The target is the FAD assembly factor SdhE, a small protein that helps attach the flavin cofactor to succinate dehydrogenase.

Target sequence: MTGLILSSAELDPRRRRILFRCWHRGIREMDLILGQFAEAEIAQMDEATLDELERIMSEEDQDLVKYITGASPVPAHLQTPLFERIAACRPDFSPVTLEGLGRSE

The binder is an antibody Fv, starting from: VH: QVQLVQSGAEVKKPGASVKVSCKASGYTFTDYYIHWVRQAPGQRLEWMGDIYNLLGTTGYNQKFKGRVTITRDTSASTAYMELSSLRSEDTAVYYCARYREYALDSWGQGTLVTVSS VL: DIVMTQSPLSLPVTPGEPASISCRSRQSLVDVFGLNYLAWYLQKPGQSPQLLIYKVSNRASGVPDRFSGSGSGTDFTLKISRVEAEDVGVYYCFQDKGIPFTFGGGTKLEIK

Predicted complex (target, then binder):
Amino acid sequence: MTGLILSSAELDPRRRRILFRCWHRGIREMDLILGQFAEAEIAQMDEATLDELERIMSEEDQDLVKYITGASPVPAHLQTPLFERIAACRPDFSPVTLEGLGRSE
Amino acid sequence: QVQLVQSGAEVKKPGASVKVSCKASGYTFTDYYIHWVRQAPGQRLEWMGDIYNLLGTTGYNQKFKGRVTITRDTSASTAYMELSSLRSEDTAVYYCARYREYALDSWGQGTLVTVSS
Amino acid sequence: DIVMTQSPLSLPVTPGEPASISCRSRQSLVDVFGLNYLAWYLQKPGQSPQLLIYKVSNRASGVPDRFSGSGSGTDFTLKISRVEAEDVGVYYCFQDKGIPFTFGGGTKLEIK
């Protein structure tokens, strides 16, 4: 299991729930986008950033994919530095990369 | 109501290809994966691959080594599975199924593909 | 590949009696958050498979409460508290933790 690193600092219940949700979207592409991003950054996020991440996560996955890939314009409520960082870190969706993920671990 | 309707039975010679269609209705096609699963006579179900209909990104069972190609036409709400270089052991019923919330929750009626010389 | 092994292969049951089907995976199906990627399907004679249980123990819509699932990691069980004639068919466990996704070999439930 290389897509989930829980051997770092112990996370509080809120951060653990958010990280769980990021990795368990049910769509490999969204797991990769949100799970990898959150795993790298969630320990250092302040409460306001966590609130914003949860708001982003409330969007439908199909819409998020369109915003992140540029297939649809980003709506005003998502025009934030956090969303821009998520979109900028978009991973390679090649078959090898997606097959390596399987379902989250 | 969710429905997946597959194309009809096919009879093929070894070495040929077959393309099975799976037309979805009753839900937003691009929201979910379509998976392809086959079942040879008297055998277990065997996963072949899948497609995320919004992006067209695919995952494959390496057992088929590039003989399987999964595609979709979003304007027709239809997924396709093409299996090339057919062999007699490819004789099976081929199913499409929708993947939603950690399960294959709706299945097509199946398409029998018979490969015989 | 994650090999999935079911037992028994054939399960004759008297109507009204309980039934139990075992599924074992060669690799753990649980992730670090405790989610197990295990589902159960029923294929009735002449029909497509249908979902019974997902995530080990969650019944799919319309599935009677006499069906229950349990287990974690590598050992999983499907139980039918009181078998009815409509329950005949082949039961398959399925893992979607790792590609390729794999099914068990099936358990044929029959009324004796």

The site runs from a helix bearing L19, F20 and W23, through the H24 to I27 loop, to R28 and E29. It also takes in a helix bearing Q62, V65 and K66, and the C-terminal tail around R103.

Numbering is sequential along each chain, with no antibody scheme applied. Binder residues always carry a heavy-chain or light-chain label, and unlabelled residues are the target's. All structures and binding outcomes here are computed, and none has been measured. Each trial is compared with the template, the best design so far.

## Trial 1: CDR-L1 and CDR-L3

The first substitutions are light-chain V32R/Y37F/G98Q. The valine touches L6 and the backbone of E105, the tyrosine hydrogen-bonds to H24 and S104 and rests on R103, and the glycine has no stable partner. For this binder, the set is predicted to help binding, and it becomes the template.

The arginine forms a salt bridge with E39 and hydrogen-bonds to the L6 backbone. The phenylalanine keeps only R103, and the glutamine finds no lasting contact. The new charge pair is a plausible cause, though the three changes cannot be separated.

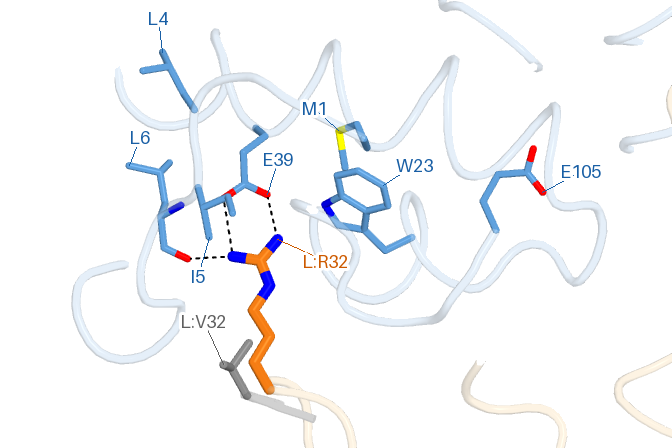
Light-chain V32R near target L6, W23, E39 and E105, with the old side chain gray, the new one orange and target residues blue. The close-ups each come from a single predicted structure, whose polar contacts are dashed; a bond that most other predictions lack is treated as absent in the text.

## Trial 2: CDR-H1 and CDR-H3

In heavy-chain Y33H/E101D, the tyrosine lies against I27 and R28 and hydrogen-bonds to E29 and the R28 backbone, while the glutamate has no regular partner. With the pair in place, predicted binding rises, and both are carried forward.

The histidine keeps the R28 packing and the E29 bond, and the aspartate makes no steady contact. Heavy-chain T57 now packs against E29. A smaller ring may fit better here, but the contacts do not clearly explain the gain.

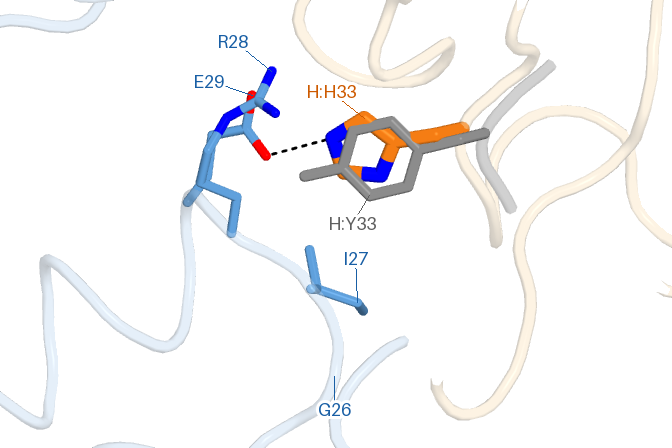
Heavy-chain Y33H beside target I27, R28 and E29.

## Trial 3: CDR-L1

Light-chain F33I/L35V replaces a phenylalanine touching S8, L19, F20, W23 and H24, and a leucine touching H24. The pair greatly weakens predicted affinity and is dropped.

The isoleucine loses S8 and W23, while the valine touches F20 and H24. This largely hydrophobic patch probably needs a broad ring to cover it, although the valine may share the blame.

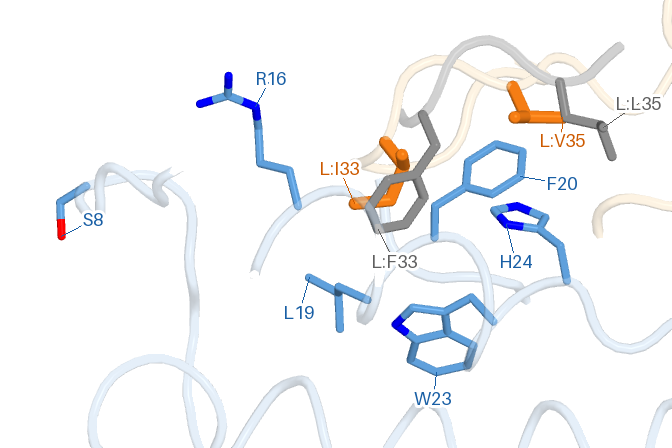
Light-chain F33I/L35V against target L19, F20, W23 and H24.

## Trial 4: Position 31 in both chains

Heavy-chain D31I comes with light-chain D31L. The heavy-chain aspartate rests against Q62, and the light-chain one hydrogen-bonds to H24. Predicted affinity for this variant goes down sharply, so the template stays.

The complex can no longer be modelled with confidence, leaving no new contacts to interpret. Neither replacement side chain can hydrogen-bond, which may matter beside polar partners.

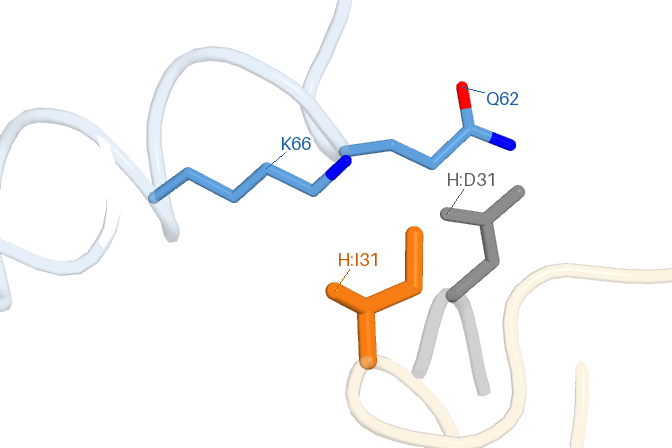
Heavy-chain D31I with target Q62 and K66.

## Trial 5: Light-chain position 35

Light-chain L35M changes a leucine that touches only H24 in the template. Modelled binding improves, and the methionine is kept.

It reaches F20 as well as H24, and heavy-chain Y102 gains a hydrogen bond to the G26 backbone. Since this substitution comes alone, it earns the credit, probably through a better fit against the two target rings.

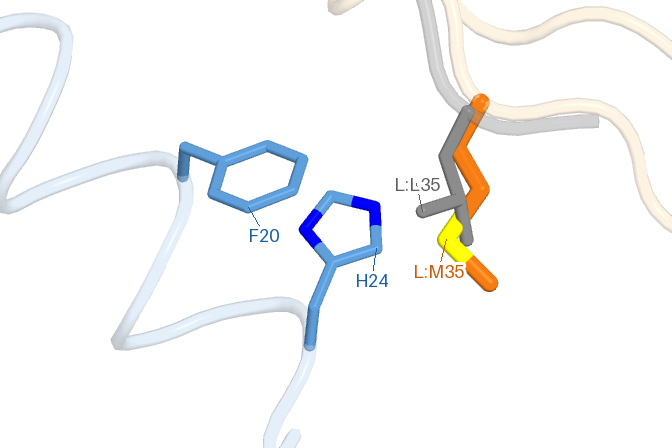
Light-chain L35M beside target F20 and H24.

## Trial 6: CDR-H2 and CDR-L1

Heavy-chain L54F joins light-chain V30Q/R32K. The leucine sits on V65 and K66, and the valine on E105. The arginine pairs with E39 and also contacts R16, S104 and E105. For this binder, the combination is predicted to be roughly binding-neutral, and it is not adopted.

The phenylalanine covers the same residues as the leucine, and the glutamine loses E105. The lysine preserves the E39 salt bridge, suggesting that either positive side chain can serve.

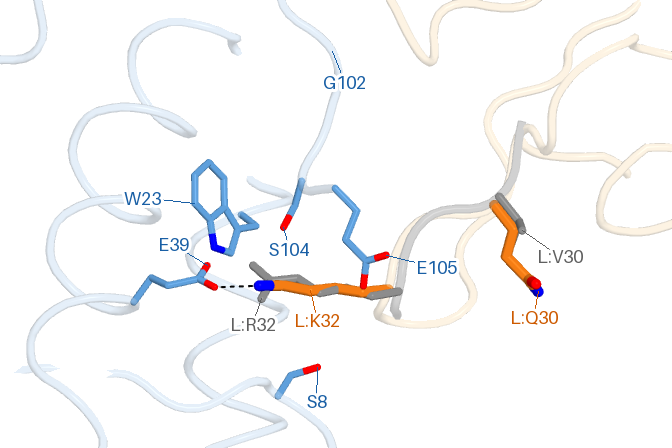
Light-chain V30Q/R32K near target E39, S104 and E105.

## Trial 7: CDR-H2 and CDR-L1

Heavy-chain Y52F is paired with light-chain R32V. The tyrosine packs against I27 and E29, and the arginine bridges to E39. With these in place, computed binding falls, and the template stands.

The phenylalanine retains both contacts and adds V65, but the valine only grazes S8, S104 and E105. The missing salt bridge is the likelier cause.

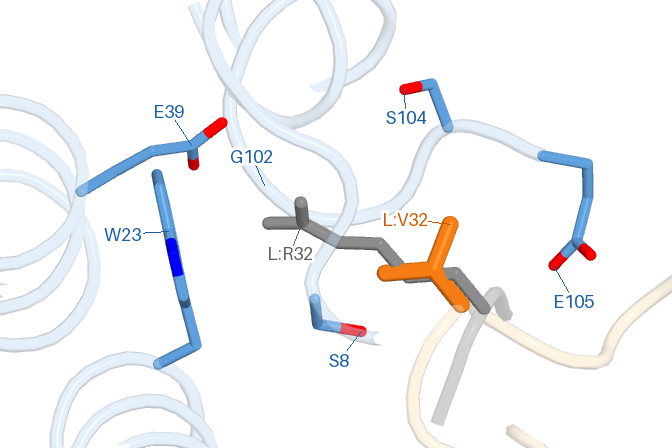
Light-chain R32V near target S8, E39, S104 and E105.

## Trial 8: CDR-L1 and CDR-L3

In light-chain D31S/K97S, both original residues touch R103, and the aspartate also hydrogen-bonds to H24. Affinity is predicted to weaken greatly, and neither substitution is retained.

The first serine just brushes H24, the second has no stable contact, and light-chain F33 loses S8. Serine seems too short to hold the target's loop and tail, though either change could dominate.

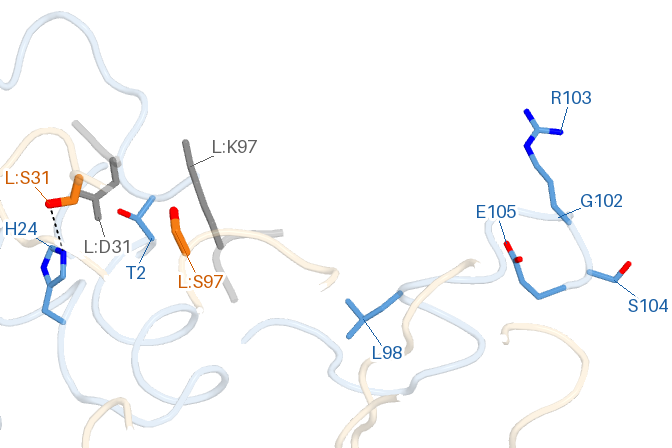
Light-chain D31S/K97S near target H24 and R103.

## Trial 9: Light-chain position 97

Light-chain K97R alters the lysine that lies against R103. Predicted affinity stays about the same, so the lysine remains.

The arginine hydrogen-bonds to the R103 backbone. One long, positive side chain apparently stands in for the other.

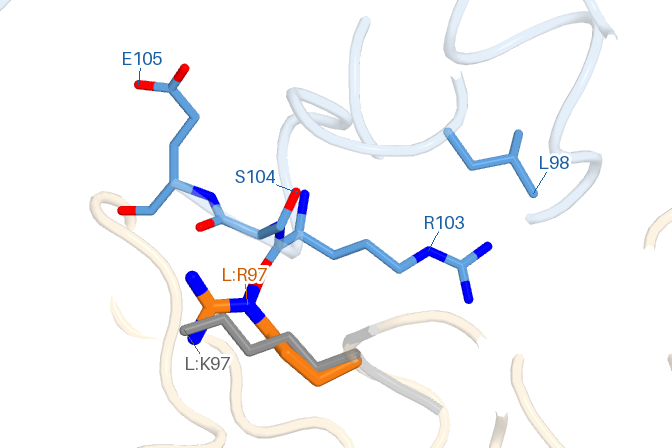
Light-chain K97R near target R103, S104 and E105.

## Trial 10: CDR-H3, CDR-L1 and CDR-L3

Heavy-chain Y102N accompanies light-chain D31E/Q98F. The tyrosine packs on H24 and G26 and bonds to the G26 backbone, the aspartate contacts H24 and R103, and the glutamine has no steady partner. Modelled binding worsens considerably, and the set is discarded.

The asparagine merely skims R103, as the phenylalanine does E99. The glutamate lies against G102 and R103 without bonding to H24, despite keeping the charge. Losing two holds on the H24 loop together may explain the drop.

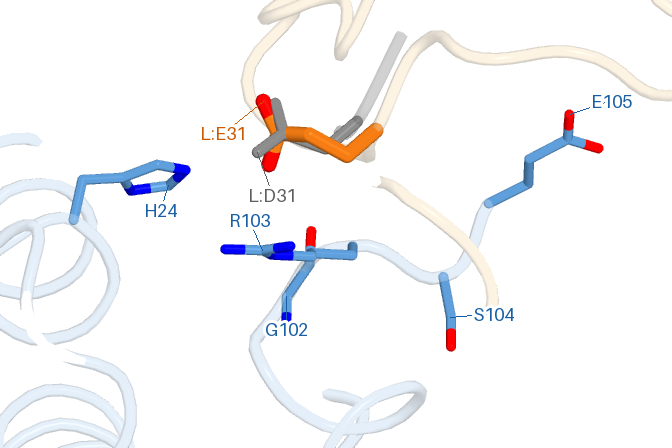
Light-chain D31E near target H24, G102 and R103.

## Trial 11: CDR-H2 and CDR-L3

Heavy-chain T57I comes with light-chain I99T. The threonine hydrogen-bonds to E29 and packs against it and F93, while the isoleucine only brushes R28. For this binder, the pair is expected to hinder binding and is left out.

The new isoleucine keeps the packing but has no hydroxyl to offer E29. The new threonine bonds to the backbone of G100 and L101, which apparently does not compensate.

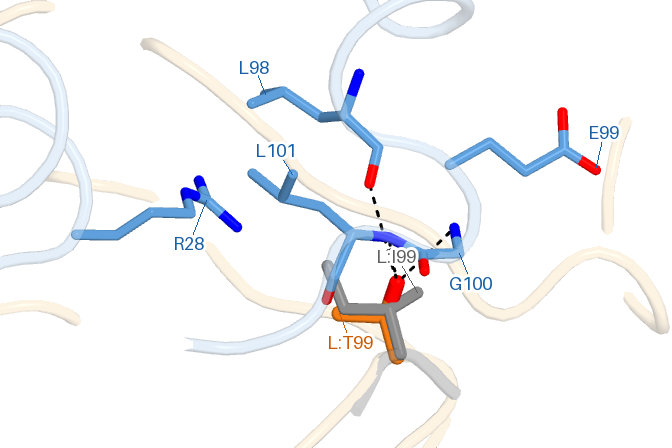
Light-chain I99T near target R28, G100 and L101.

## Trial 12: Heavy-chain position 52

Heavy-chain Y52R replaces the ring resting on I27 and E29. With it in place, predicted binding falls steeply, so the tyrosine stays.

The arginine touches E29 and L98 but brings its positive charge close to R28, and heavy-chain T57 loses hold of E29. Repulsion and lost I27 packing probably outweigh gains elsewhere, including a salt bridge from heavy-chain D31 to K66.

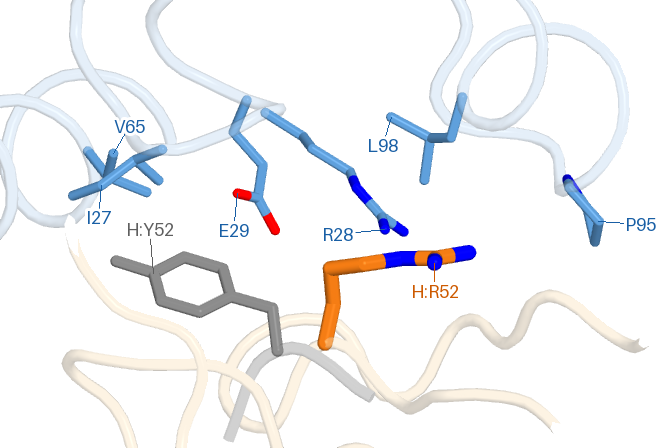
Heavy-chain Y52R beside target I27, R28, E29 and L98.

## Trial 13: CDR-H3 and CDR-L3

Heavy-chain Y99E is combined with light-chain F101Y. The original rings make only glancing contact, with G26 and R28 respectively. The pair improves predicted affinity and enters the template.

The glutamate forms a salt bridge with R103, and the new tyrosine hydrogen-bonds to both R28 and R103. Each change supplies oxygen partners for the target's arginines, so both may contribute.

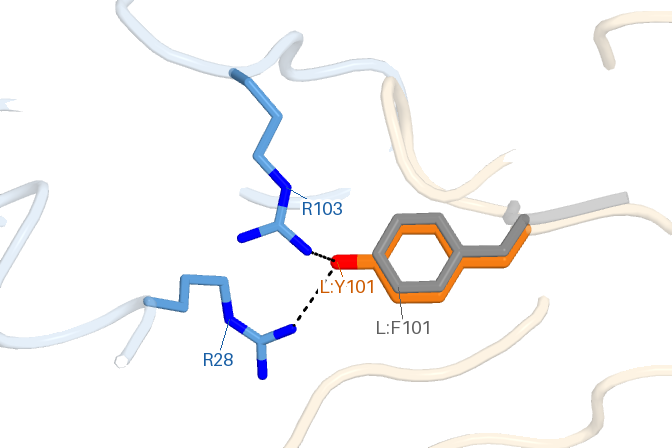
Light-chain F101Y with target R28 and R103.

## Trial 14: Light-chain position 35

Light-chain M35I changes the methionine lying against F20 and H24. Predicted affinity is essentially unchanged, and the template keeps methionine.

The isoleucine touches the same two residues, suggesting that covering them matters more than having methionine itself.

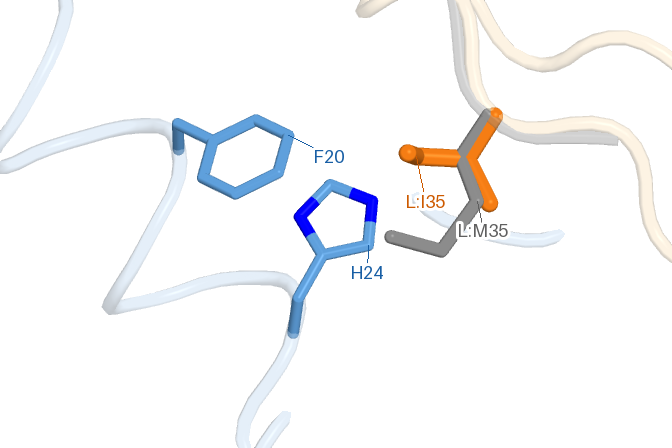
Light-chain M35I beside target F20 and H24.

## Trial 15: CDR-H1 and CDR-L1

Heavy-chain H33Y and light-chain M35L restore two starting residues. The histidine contacts R28 and E29, and the methionine F20 and H24. Computed binding worsens, and the reversions are set aside.

The tyrosine regains I27 and the R28 backbone bond, while the leucine loses F20. That loss agrees with trial 5 and could account for the result, leaving the histidine's own worth uncertain.

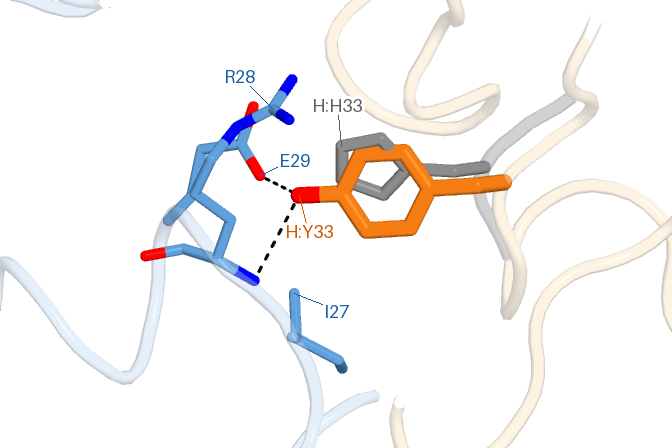
Heavy-chain H33Y beside target I27, R28 and E29.

## Trial 16: CDR-H2 and CDR-L3

Heavy-chain L55T joins light-chain I99V. The leucine packs against E29 and T69, and the isoleucine against L98 and E99, with a backbone bond to G100. For this binder, the pair is predicted to hinder binding, and the template is unchanged.

The threonine scarcely reaches T69, the valine keeps only the backbone bond, and light-chain Y101 loses its bond to R28. Both shorter side chains probably leave the interface more loosely packed.

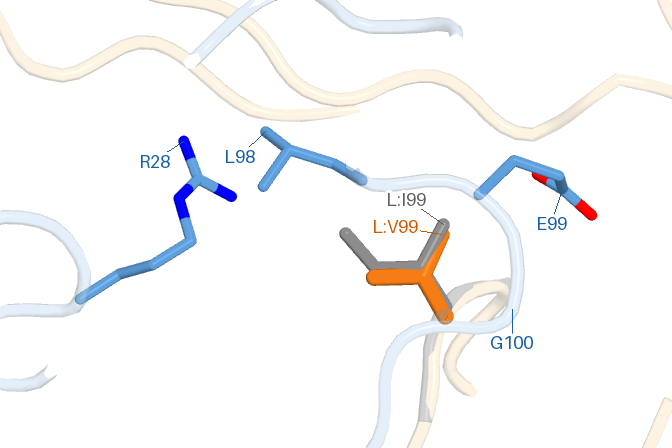
Light-chain I99V near target L98, E99 and G100.

## Trial 17: Light-chain position 32

Light-chain R32Y replaces the arginine that pairs with E39 and bonds to the S104 backbone. With tyrosine in place, modelled binding falls markedly, so the arginine stays.

The ring touches S8 and bonds to the A9 backbone, but the salt bridge is gone and light-chain D31 loses S104. This lone substitution is the clearest sign that the position favors a positive charge.

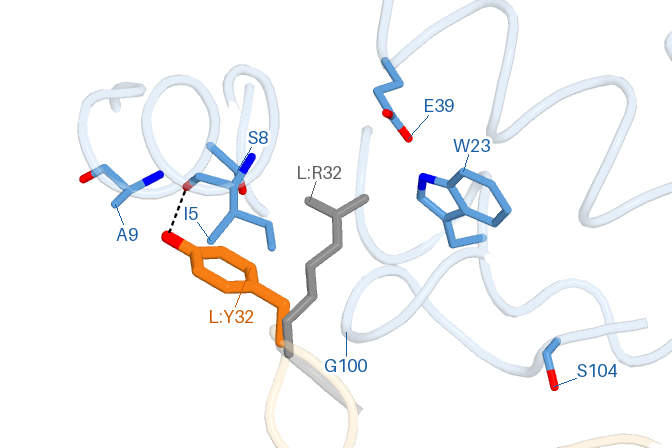
Light-chain R32Y near target S8, A9, E39 and S104.

## Trial 18: CDR-H1 and CDR-L1

Heavy-chain D31Y comes with light-chain R32F. The aspartate rests against Q62, and the arginine holds E39 and S104. The pair weakens predicted affinity and is not kept.

The tyrosine adds a hydrogen bond to Q62, while the phenylalanine lies against S7, S8 and E105. Heavy-chain L54 also loses K66. Once again, the missing E39 salt bridge is a likely cause.

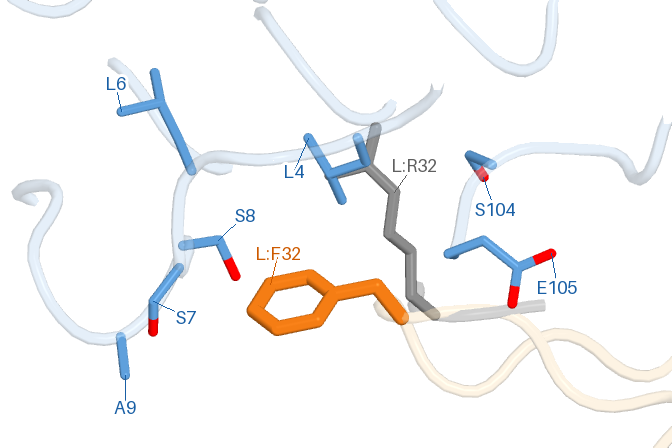
Light-chain R32F near target S7, S8 and E105.

## The resulting design and the target's preferences

The best design is the template from trial 13, carrying heavy-chain Y33H/Y99E/E101D and light-chain V32R/L35M/Y37F/G98Q/F101Y. Its interface is confidently modelled, and its predicted binding is far better than that of the starting design.

Final sequence: VH: QVQLVQSGAEVKKPGASVKVSCKASGYTFTDYHIHWVRQAPGQRLEWMGDIYNLLGTTGYNQKFKGRVTITRDTSASTAYMELSSLRSEDTAVYYCARERDYALDSWGQGTLVTVSS VL: DIVMTQSPLSLPVTPGEPASISCRSRQSLVDRFGMNFLAWYLQKPGQSPQLLIYKVSNRASGVPDRFSGSGSGTDFTLKISRVEAEDVGVYYCFQDKQIPYTFGGGTKLEIK

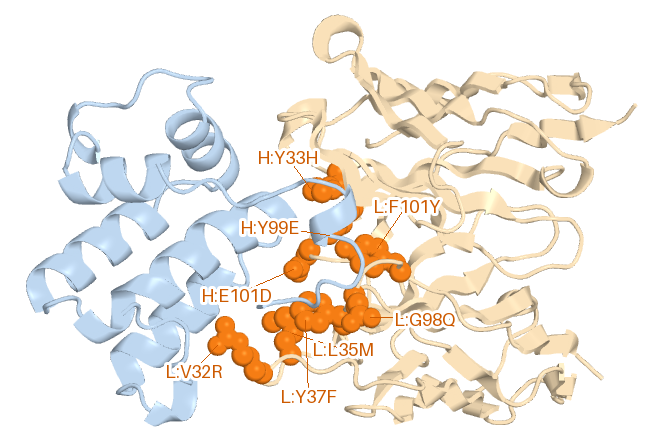
The whole final complex, with the target pale blue, the binder pale orange and side chains that differ from the start as orange spheres.

The predictions favor complementary charges at this site. E39 is best met by arginine, or apparently lysine, at light-chain 32. R28 and R103 pair with heavy-chain D50 and E99 respectively, and the hydroxyl of light-chain Y101 links the two. E29 takes hydrogen bonds from heavy-chain H33 and T57.

Around L19, F20, W23 and H24, the models favor an aromatic ring at light-chain 33, with methionine or isoleucine at light-chain 35. Light-chain D31 and heavy-chain Y102 hold the H24 loop, while heavy-chain L55 and light-chain I99 supply packing and light-chain 97 accepts lysine or arginine. Many of these preferences rest on grouped substitutions and remain tentative.

The predictions argue most directly against arginine at heavy-chain 52, close to R28, and against an uncharged residue at light-chain 32. They also disfavor, less directly, replacing light-chain D31 or shrinking the side chains that pack against the target.